Side-chain changes in a nanobody designed against a fungal F-box protein

The surface covered by this nanobody (VHH) lies on an F-box domain-containing protein from Sordariomycetes and is built mostly from loops and helical segments. It combines small nonpolar side chains and accessible backbone groups with both acidic and basic residues. All structures and effects on binding described here come from calculation, not from experiment.

Target sequence, possibly one domain of the protein: MASPRCFFLDLPCEIRLDIYALLLLLHTPLDKVSPSSPQIRLHPAILSVNRQIHAEGMPILYGNNTFLAHAKLLASFPRLRPWYPPVRERSVLPRIRRFHIRLRLDCDLAFDAAAATAAFCGVDELVVEVWQAAFQSADHGALRVFEGVRDVKTVRVYGSITGFEDYVGWLEGVMRCDGEIEDGKDAGPVGTMPS

Starting nanobody sequence: QVQLVESGGGLVQAGGSLRLSCAASRRIFSRFAVAWFRQAPGKEREFVAKINWINGDITYGDSVKGRFTISRDNAEYLVYLQMDSLKPEDTAVYYCAANYARFDSDDAEDYRYWGQGTQVTVSS

In silico complex, binder last:
């Protein structure tokens, strides 16, 4: 009797990638998740099956999901969900291409512009969710730490931005610009920073 | 367009020293990491050393650790590779490369900008 021949690796690559997406992608946005809410479960055990599946699936898990950046350590301590352990493995961290960061505008940030530049230049997605707890005293000042960030394919800054929407639009544009564009009020194609 | 330019290559006797330089614009270095790679005739490109410009972190390839030193000059926007105790096996074309600091790597395929290379020849 011939050995059974029905293995996952015999499938076309496109089909394998679709299966990885079903098992390894979480679709609920980070601002809408709850540990008590129903959600599609992550099935990372497939990555332990063999080397080829590991190599094919790792970019899906780490490259296509959006990770919550740490409030101080940024891209060095990311979490897929707030209640999951952080990713700490150094060989994995550069594979993470999509970030969501929550900022409180009405207090000092735990990181500076150099840290933001080092963490986020060249990533595929940066979502900056802003809020403030105190009375409407905050301006866009805290967001200036992102003014050196470049070459981000998808950028969104949202939340408590009433009164500086033009600045946010400018900042989003600057962060999408080529990495060779200099810092400052005049960022080339997107023009001068609003005052 | 940003360009990387290597200099300082040449012929040197075994046991000798040589210093390579890589020049680039301040724009590329302010957001990037810089690496040195080398390629000997008939061999694949080999990682030599890298420096993260933003935080100063340095990594060396195993074959050069203890003999080579990477450093930078912030004022002149230069990266140096000091090569001491040179061996004939160090003979290669040496390349300067750069990528965003977050994605620095030991793999040449990950680097966005490349110089033209400078020849180092170590005679026995």
């Amino acid at each position: 009797m011939a050995s059974p021949r029905c293995f996952f690796l015999d499938l076309p690559c496109e089909i394998r990638l679709d299966i990885y997406a079903l098992l390894l992608l979480l679709h609920t946005p980070l601002d809408k998740v709850s540990p008590s809410s129903p959600q599609i479960r992550l099935h990372p055990a497939i990555l332990s099956v063999n080397r080829q599946i590991h190599a094919e699936g790792m970019p899906i898990l780490y490259g296509n999901n959006t990770f919550l950046a740490h409030a101080k350590l940024l891209a060095s301590f990311p979490r897929l969900r707030p209640w999951y352990p952080p990713v700490r493995e150094r060989s994995v961290l550069p594979r993470i291409r999509r970030f969501h960061i929550r900022l409180r505008l009405d207090c000092d940030l735990a990181f500076d512009a150099a840290a933001a530049t080092a963490a986020f230049c060249g990533v595929d997605e940066l979502v900056v969710e802003v809020w403030q707890a105190a009375f409407q005293s905050a301006d866009h000042g805290a967001l200036r730490v992102f003014e050196g960030v470049r070459d981000v394919k998808t950028v969104r800054v949202y939340g408590s931005i009433t009164g500086f929407e033009d600045y946010v639009g400018w900042l989003e544009g600057v962060m999408r610009c080529d990495g060779e564009i200099e810092d400052g009020k005049d960022a080339g194609p997107v023009g001068t920073m609003p005052s | 367009q940003v360009q990387l330019v290597e200099s300082g290559g040449g012929l040197v006797q075994a046991g000798g020293s040589l210093r390579l330089s890589c020049a680039a614009s301040r724009r590329i270095f302010s957001r990037f990491a810089v690496a040195w790679f080398r390629q000997a005739p008939g061999k694949e490109r080999e990682f030599v050393a890298k420096i993260n410009w933003i935080n100063g972190d340095i990594t060396y390839g195993d074959s050069v650790k203890g003999r080579f030193t990477i450093s930078r000059d912030n004022a002149e926007y230069l990266v140096y590779l000091q090569m001491d105790s040179l061996k004939p096996e160090d003979t290669a074309v040496y390349y300067c490369a750069a990528n965003y600091a977050r994605f620095d790597s030991d793999d040449a395929e990950d680097y966005r900008y490349w110089g033209q290379g400078t020849q180092v020849t170590v005679s026995s």

Numbering runs sequentially along each chain and follows no antibody scheme. In the starting model, the binder's CDR3 loop meets the target through Y100, R102, F103 and R112. CDR1 adds R27 and R31, CDR2 adds I54, and the framework adds V2. Every change is in the binder, and each mutant is compared with the parent sequence, meaning the best design up to that point.

The mutant R31W/R102A/F103L/R112Q is predicted to bind much worse than the starting sequence. In the parent, binder R31 and R112 form salt bridges with target D183 and D151, respectively, while binder R102 hydrogen-bonds to the backbone of target L93 and I96. The changes remove these charged groups along with the aromatic ring of binder F103. The mutant cannot be placed reliably on the target, and no single change can be blamed.

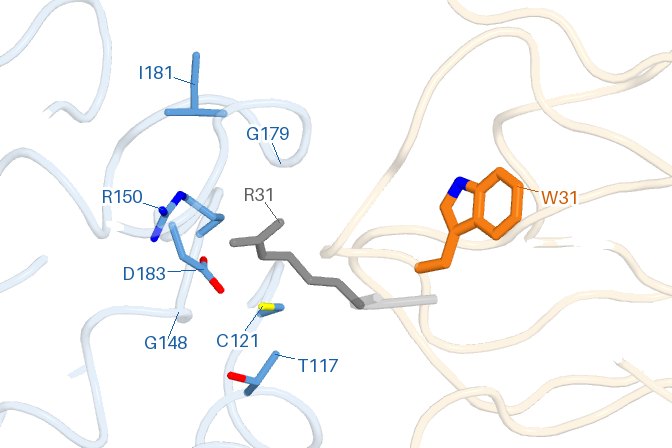
R31W near target T117, R150 and D183, with the mutant overlaid on the parent pose, the old side chain in gray, the new one in orange and target residues in blue. The close-ups each come from a single predicted structure, whose polar contacts are dashed; the text follows the consensus of the predictions, so the two can differ.

R26T leaves predicted binding about the same. Binder R26 has no persistent partner, and the threonine only grazes target E180, while binder I28 gains contact with target G179. This peripheral position appears to accept either side chain, and the parent sequence is kept.

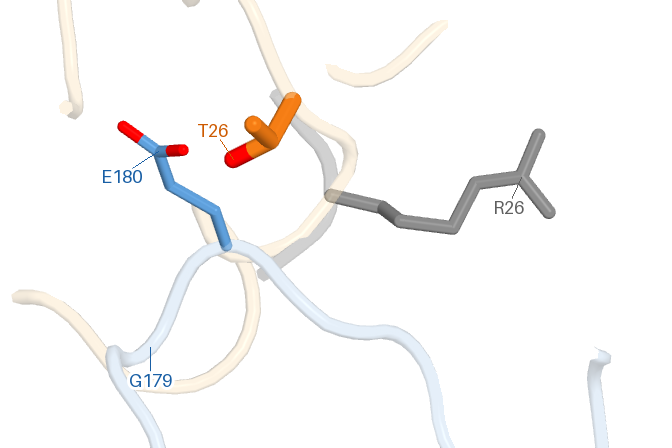
R26T near target G179 and E180, with the parent overlaid on the mutant pose.

The combination S30R/I58T/N99L/R102L is strongly disfavored by the calculation. Binder S30, I58 and N99 have little or no contact in the parent, whereas R102 lies against target A75, F99 and A119. Leucine offers a nonpolar surface but cannot donate arginine's side-chain hydrogen bonds. That loss is a plausible cause, although the mutant yields no dependable bound model in which to check it.

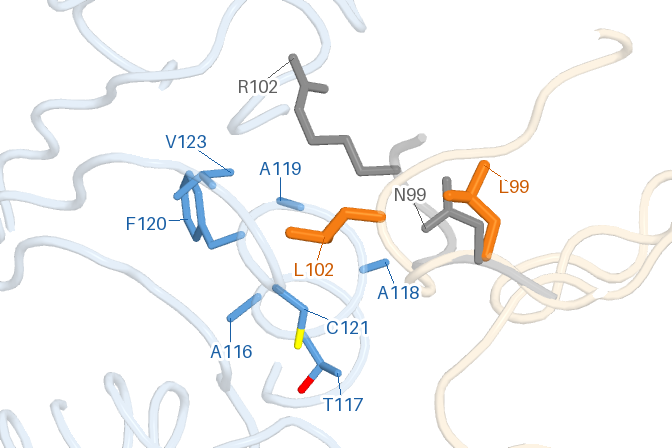
R102L and N99L overlaid on the parent pose, near target A118, A119, F120 and C121.

With R27S/Y100N/R102W/F103D, the nanobody comes out far behind in the prediction. In the parent, binder Y100 rests on target C121 and G122, binder F103 covers target P94, R97, G122 and V123, and binder R27 lies along target E180 and E182. Exchanging both rings for short polar groups probably sacrifices much of this packing, and tryptophan differs greatly from R102 in shape. No clear binding mode emerges.

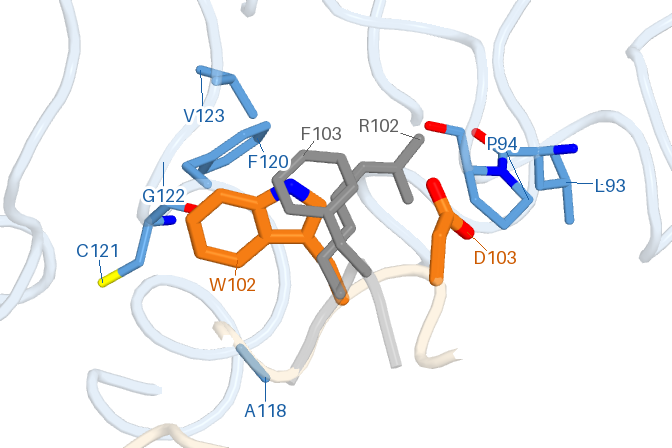
R102W and F103D overlaid on the parent pose, near target L93, P94, G122 and V123.

R27H/Y100W/R112N/Y113F is predicted to diminish binding greatly. Target D151 accepts a hydrogen bond from binder Y100 and pairs with binder R112 in the parent. Tryptophan is bulkier than tyrosine and lacks its hydroxyl, and asparagine has no charge, so the aspartate may be left poorly matched. The mutant's placement is uncertain even though binder R102 and F103 are intact.

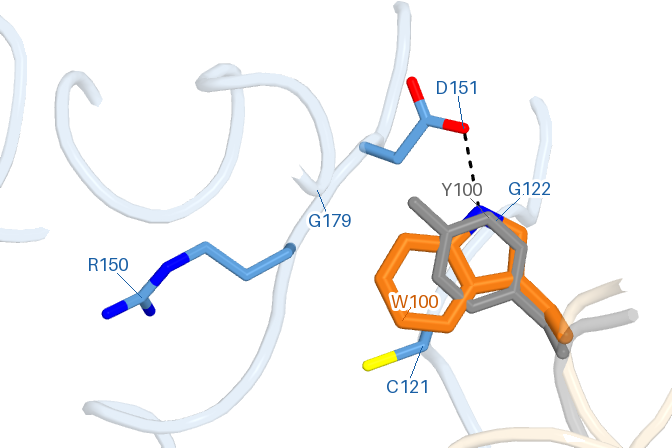
Y100W beside target C121, G122, D151 and G179.

The mutant R31V/Y100G/R112Q/Y113W is heavily disfavored by the calculation. Glycine deletes the ring that binder Y100 lays over target C121 and G122 and may make CDR3 more flexible, while glutamine cannot keep the salt bridge to target D151. Without a trustworthy model of the complex, the shares of the four changes remain unknown.

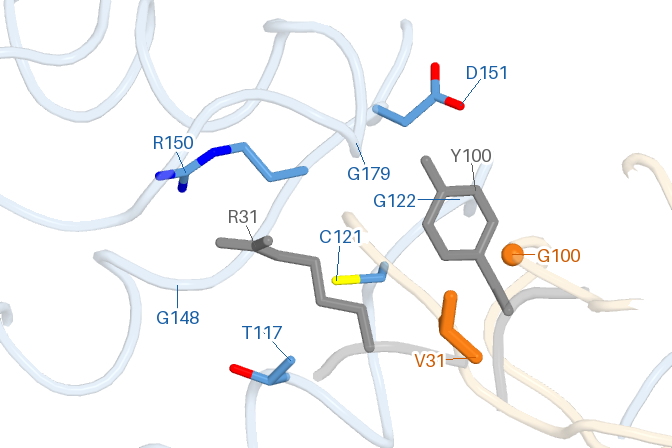
R31V and Y100G overlaid on the parent pose, near target T117, C121, R150 and D151.

The single mutant R102N is predicted to bind much worse. Arginine here reaches past nonpolar target side chains to the backbone of target L93 and I96. Asparagine can also donate hydrogen bonds, but it is neutral and probably too short to span that distance. This change alone leaves the nanobody without a well-defined pose, suggesting that the site needs both length and a polar tip.

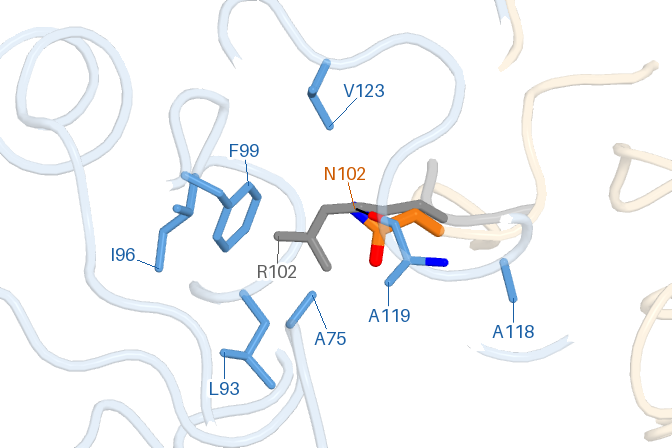
R102N among target A75, L93, I96, F99 and A119.

R27K/I54L/Y100S/F103Y comes out far behind the parent sequence in the prediction. Most of these changes are chemically conservative, but serine lacks both the packing surface of binder Y100 and its reach toward target D151. The added hydroxyl at binder position 103 or the altered branching at position 54, next to target T117 and A118, could also matter. The complex is too uncertain to distinguish these possibilities.

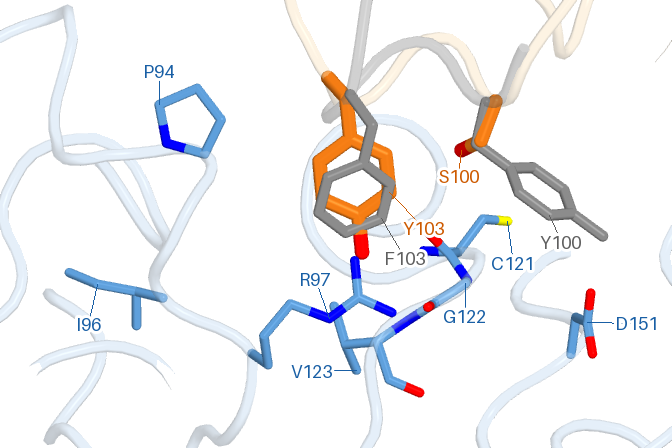
F103Y and Y100S overlaid on the parent pose, near target P94, R97, G122 and D151.

R31V on its own is predicted to boost binding, and this mutant becomes the parent sequence. The arginine contacts target T117 and C121, hydrogen-bonds to the backbone of target G148 and pairs with target D183, but it also sits against the positively charged target R150. Valine merely brushes T117. Meanwhile, binder R112 gains a hydrogen bond to the backbone of target G122 and packing against target D151, and binder V2 loses its hydrogen bond to target E180. Relief of charge repulsion, together with the new R112 contacts, may outweigh what is lost.

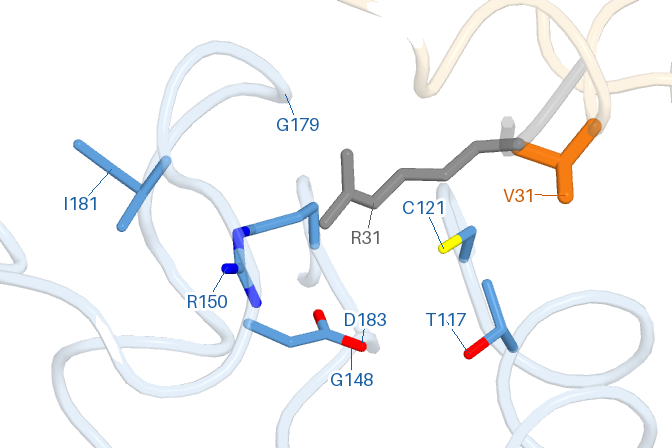
R31V beside target T117, G148, R150 and D183.

R26T/V31R/N55S/F103W is favored by the calculation over the R31V parent, and all four changes are carried forward. Binder W103 keeps the phenylalanine's contacts with target P94, R97, G122 and V123 and adds a hydrogen bond to the P94 backbone, which its indole NH makes possible. The restored binder R31 again reaches target G148, still close to target R150. Binder T26 skims target E180, S55 has no stable partner, and I54 gains packing against target A114 and T117. Binder R112 gives up its recently acquired contacts, and Y113 loses a hydrogen bond to target D151. The tryptophan is a plausible contributor, but this mutant does not isolate it.

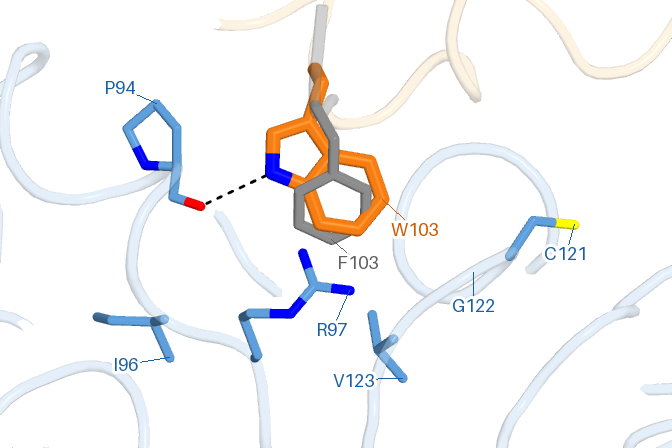
F103W against target P94, R97, G122 and V123.

Y100R is predicted to diminish binding sharply. The parent's tyrosine lies on target C121 and G122 and hydrogen-bonds to target D151. Arginine could in principle pair with that aspartate, yet the mutant finds no convincing pose. The site seems to prefer a flat ring bearing a hydroxyl to a flexible chain of complementary charge, consistent with the earlier mutants that replace Y100.

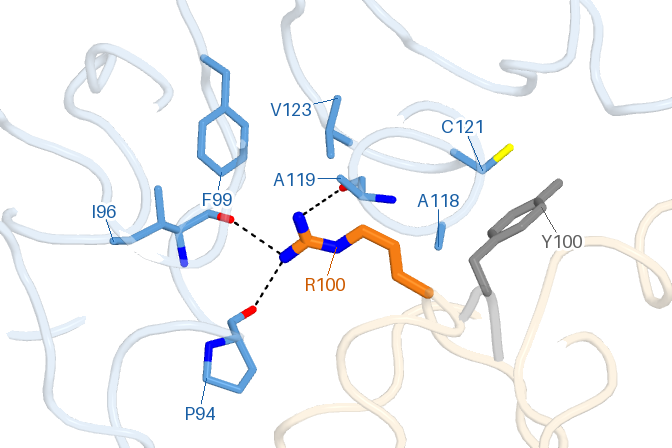
Y100R shown with target P94, I96, F99, C121 and V123.

The mutant R27V/R31N/I54M/R102A is predicted to bind far worse. Binder R27 has no lasting contact in this parent, but R31 and I54 both lie against the target helix that carries T117. Alanine at binder position 102 removes the side-chain hydrogen bonds to target L93 and I96. Given R102N, that loss might suffice, although the new contacts cannot be modelled with confidence.

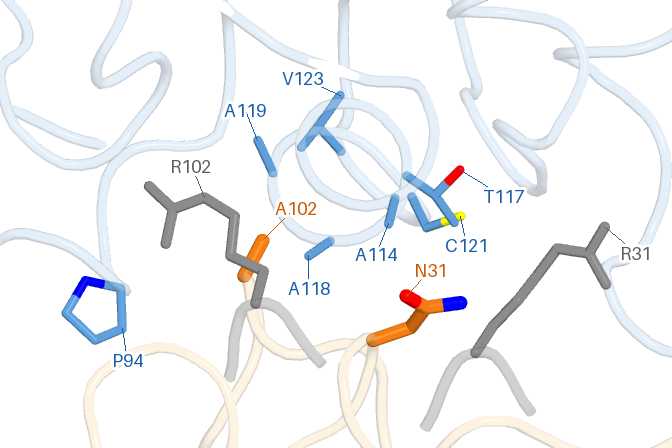
R102A and R31N near target P94, T117, A118 and C121.

I58T alone is strongly disfavored by the calculation. Neither side chain makes sustained contact with the target. The mutant still adopts a bound pose and even gains interactions, including a salt bridge from binder R31 to target D183 and a hydrogen bond from binder Y100 to the backbone of target G179. The contacts do not explain the result.

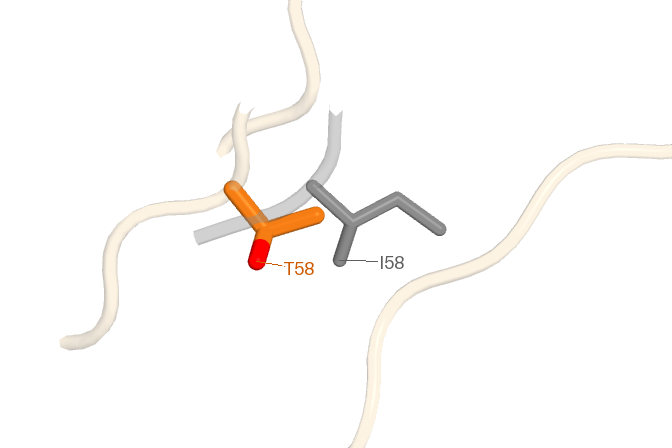
I58T, with no target residue close enough to be drawn.

T26G/I28R/R31L/I54D is predicted to diminish binding greatly. In the parent, binder T26 and I28 lie by target E180, and binder I54 rests on target A114, T117 and A118. Aspartate would put a charge against that largely nonpolar patch, and leucine cannot make the hydrogen bond from binder R31 to the backbone of target G148. The mutant has no reliable placement, so the cause remains open.

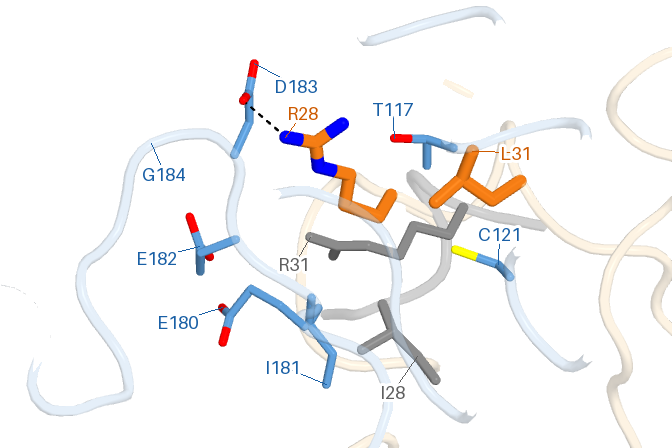
R31L and I28R near target T117, C121, E180 and D183.

S30N/W53L/G56D/I58T comes out ahead in the prediction and becomes the parent sequence. None of these binder positions engages the target steadily before or after, and the gain at the interface is packing between binder I28 and target D178. An indirect effect on the shapes of CDR1 and CDR2 is possible but unproven. Because I58T is disfavored alone, its effect apparently depends on, or is outweighed by, the accompanying changes.

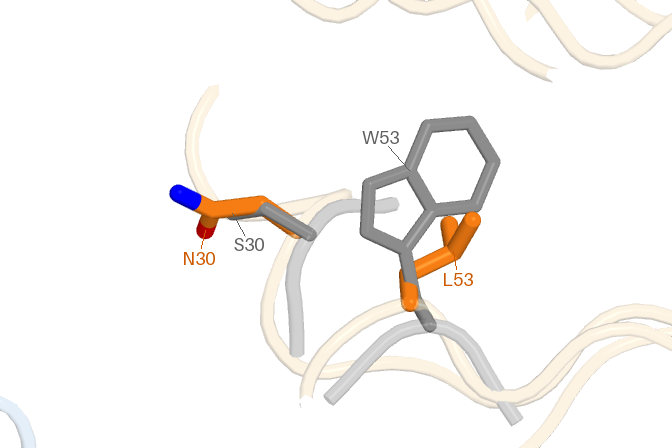
S30N and W53L, with no target residue near enough to be shown.

The reversion W103F is predicted to bind much worse. Phenylalanine still touches target R97 and G122 but loses the tryptophan's packing against target P94 and V123 and its hydrogen bond to the P94 backbone. A regained salt bridge between binder R112 and target D151 does not compensate. This single change suggests that the larger ring and its NH suit the site.

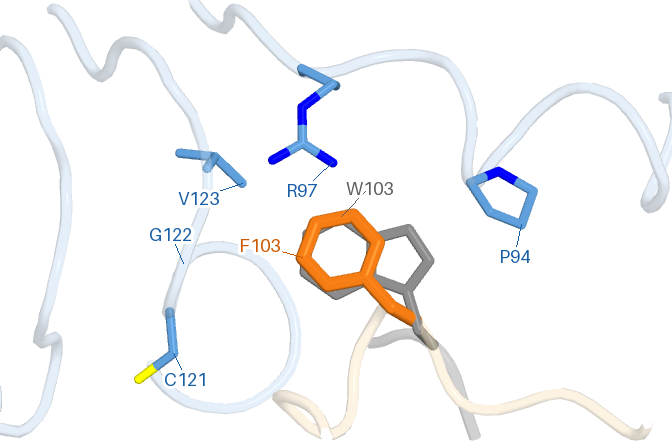
W103F against target P94, R97, G122 and V123.

The best design overall is therefore the S30N/W53L/G56D/I58T mutant, which also inherits R26T, N55S and F103W. It is predicted to bind far better than the starting nanobody, and its interface is modelled with confidence.

Final nanobody sequence: QVQLVESGGGLVQAGGSLRLSCAASTRIFNRFAVAWFRQAPGKEREFVAKINLISDDTTYGDSVKGRFTISRDNAEYLVYLQMDSLKPEDTAVYYCAANYARWDSDDAEDYRYWGQGTQVTVSS

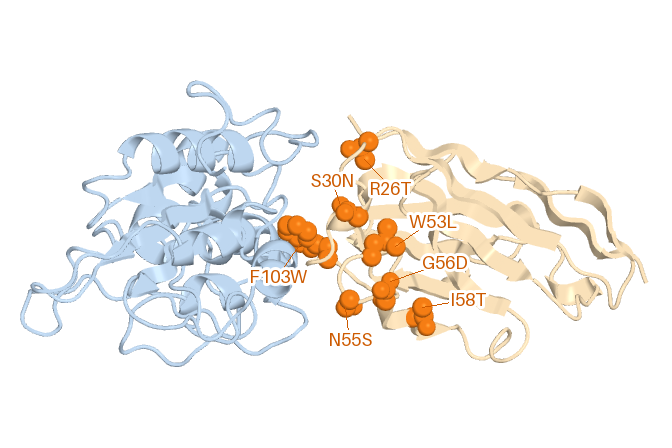
The final complex, with the target in pale blue, the binder in pale orange and the side chains that differ from the start as orange spheres.

The predictions favor an interface carried by three binder CDR3 residues. Position 100 calls for tyrosine, whose ring covers target C121 and G122 while it hydrogen-bonds to target D151. Position 102 calls for arginine, long enough to lie against target A75 and F99 and reach the backbone of target L93 and I96. Position 103 does best with tryptophan, which spans target P94, R97, G122 and V123 and hydrogen-bonds to the P94 backbone.

Around this core, nonpolar binder I54 covers target A114, T117 and A118, and binder I28 lies along target R150 and D178 to E180. Binder position 31 is less settled: valine is favored as a single change, yet the final design has arginine, paired with target E180 despite the nearby target R150. The calculations argue against replacing binder Y100 or R102, shrinking W103, or assuming that an extra salt bridge ensures a gain or that a change away from the interface is harmless.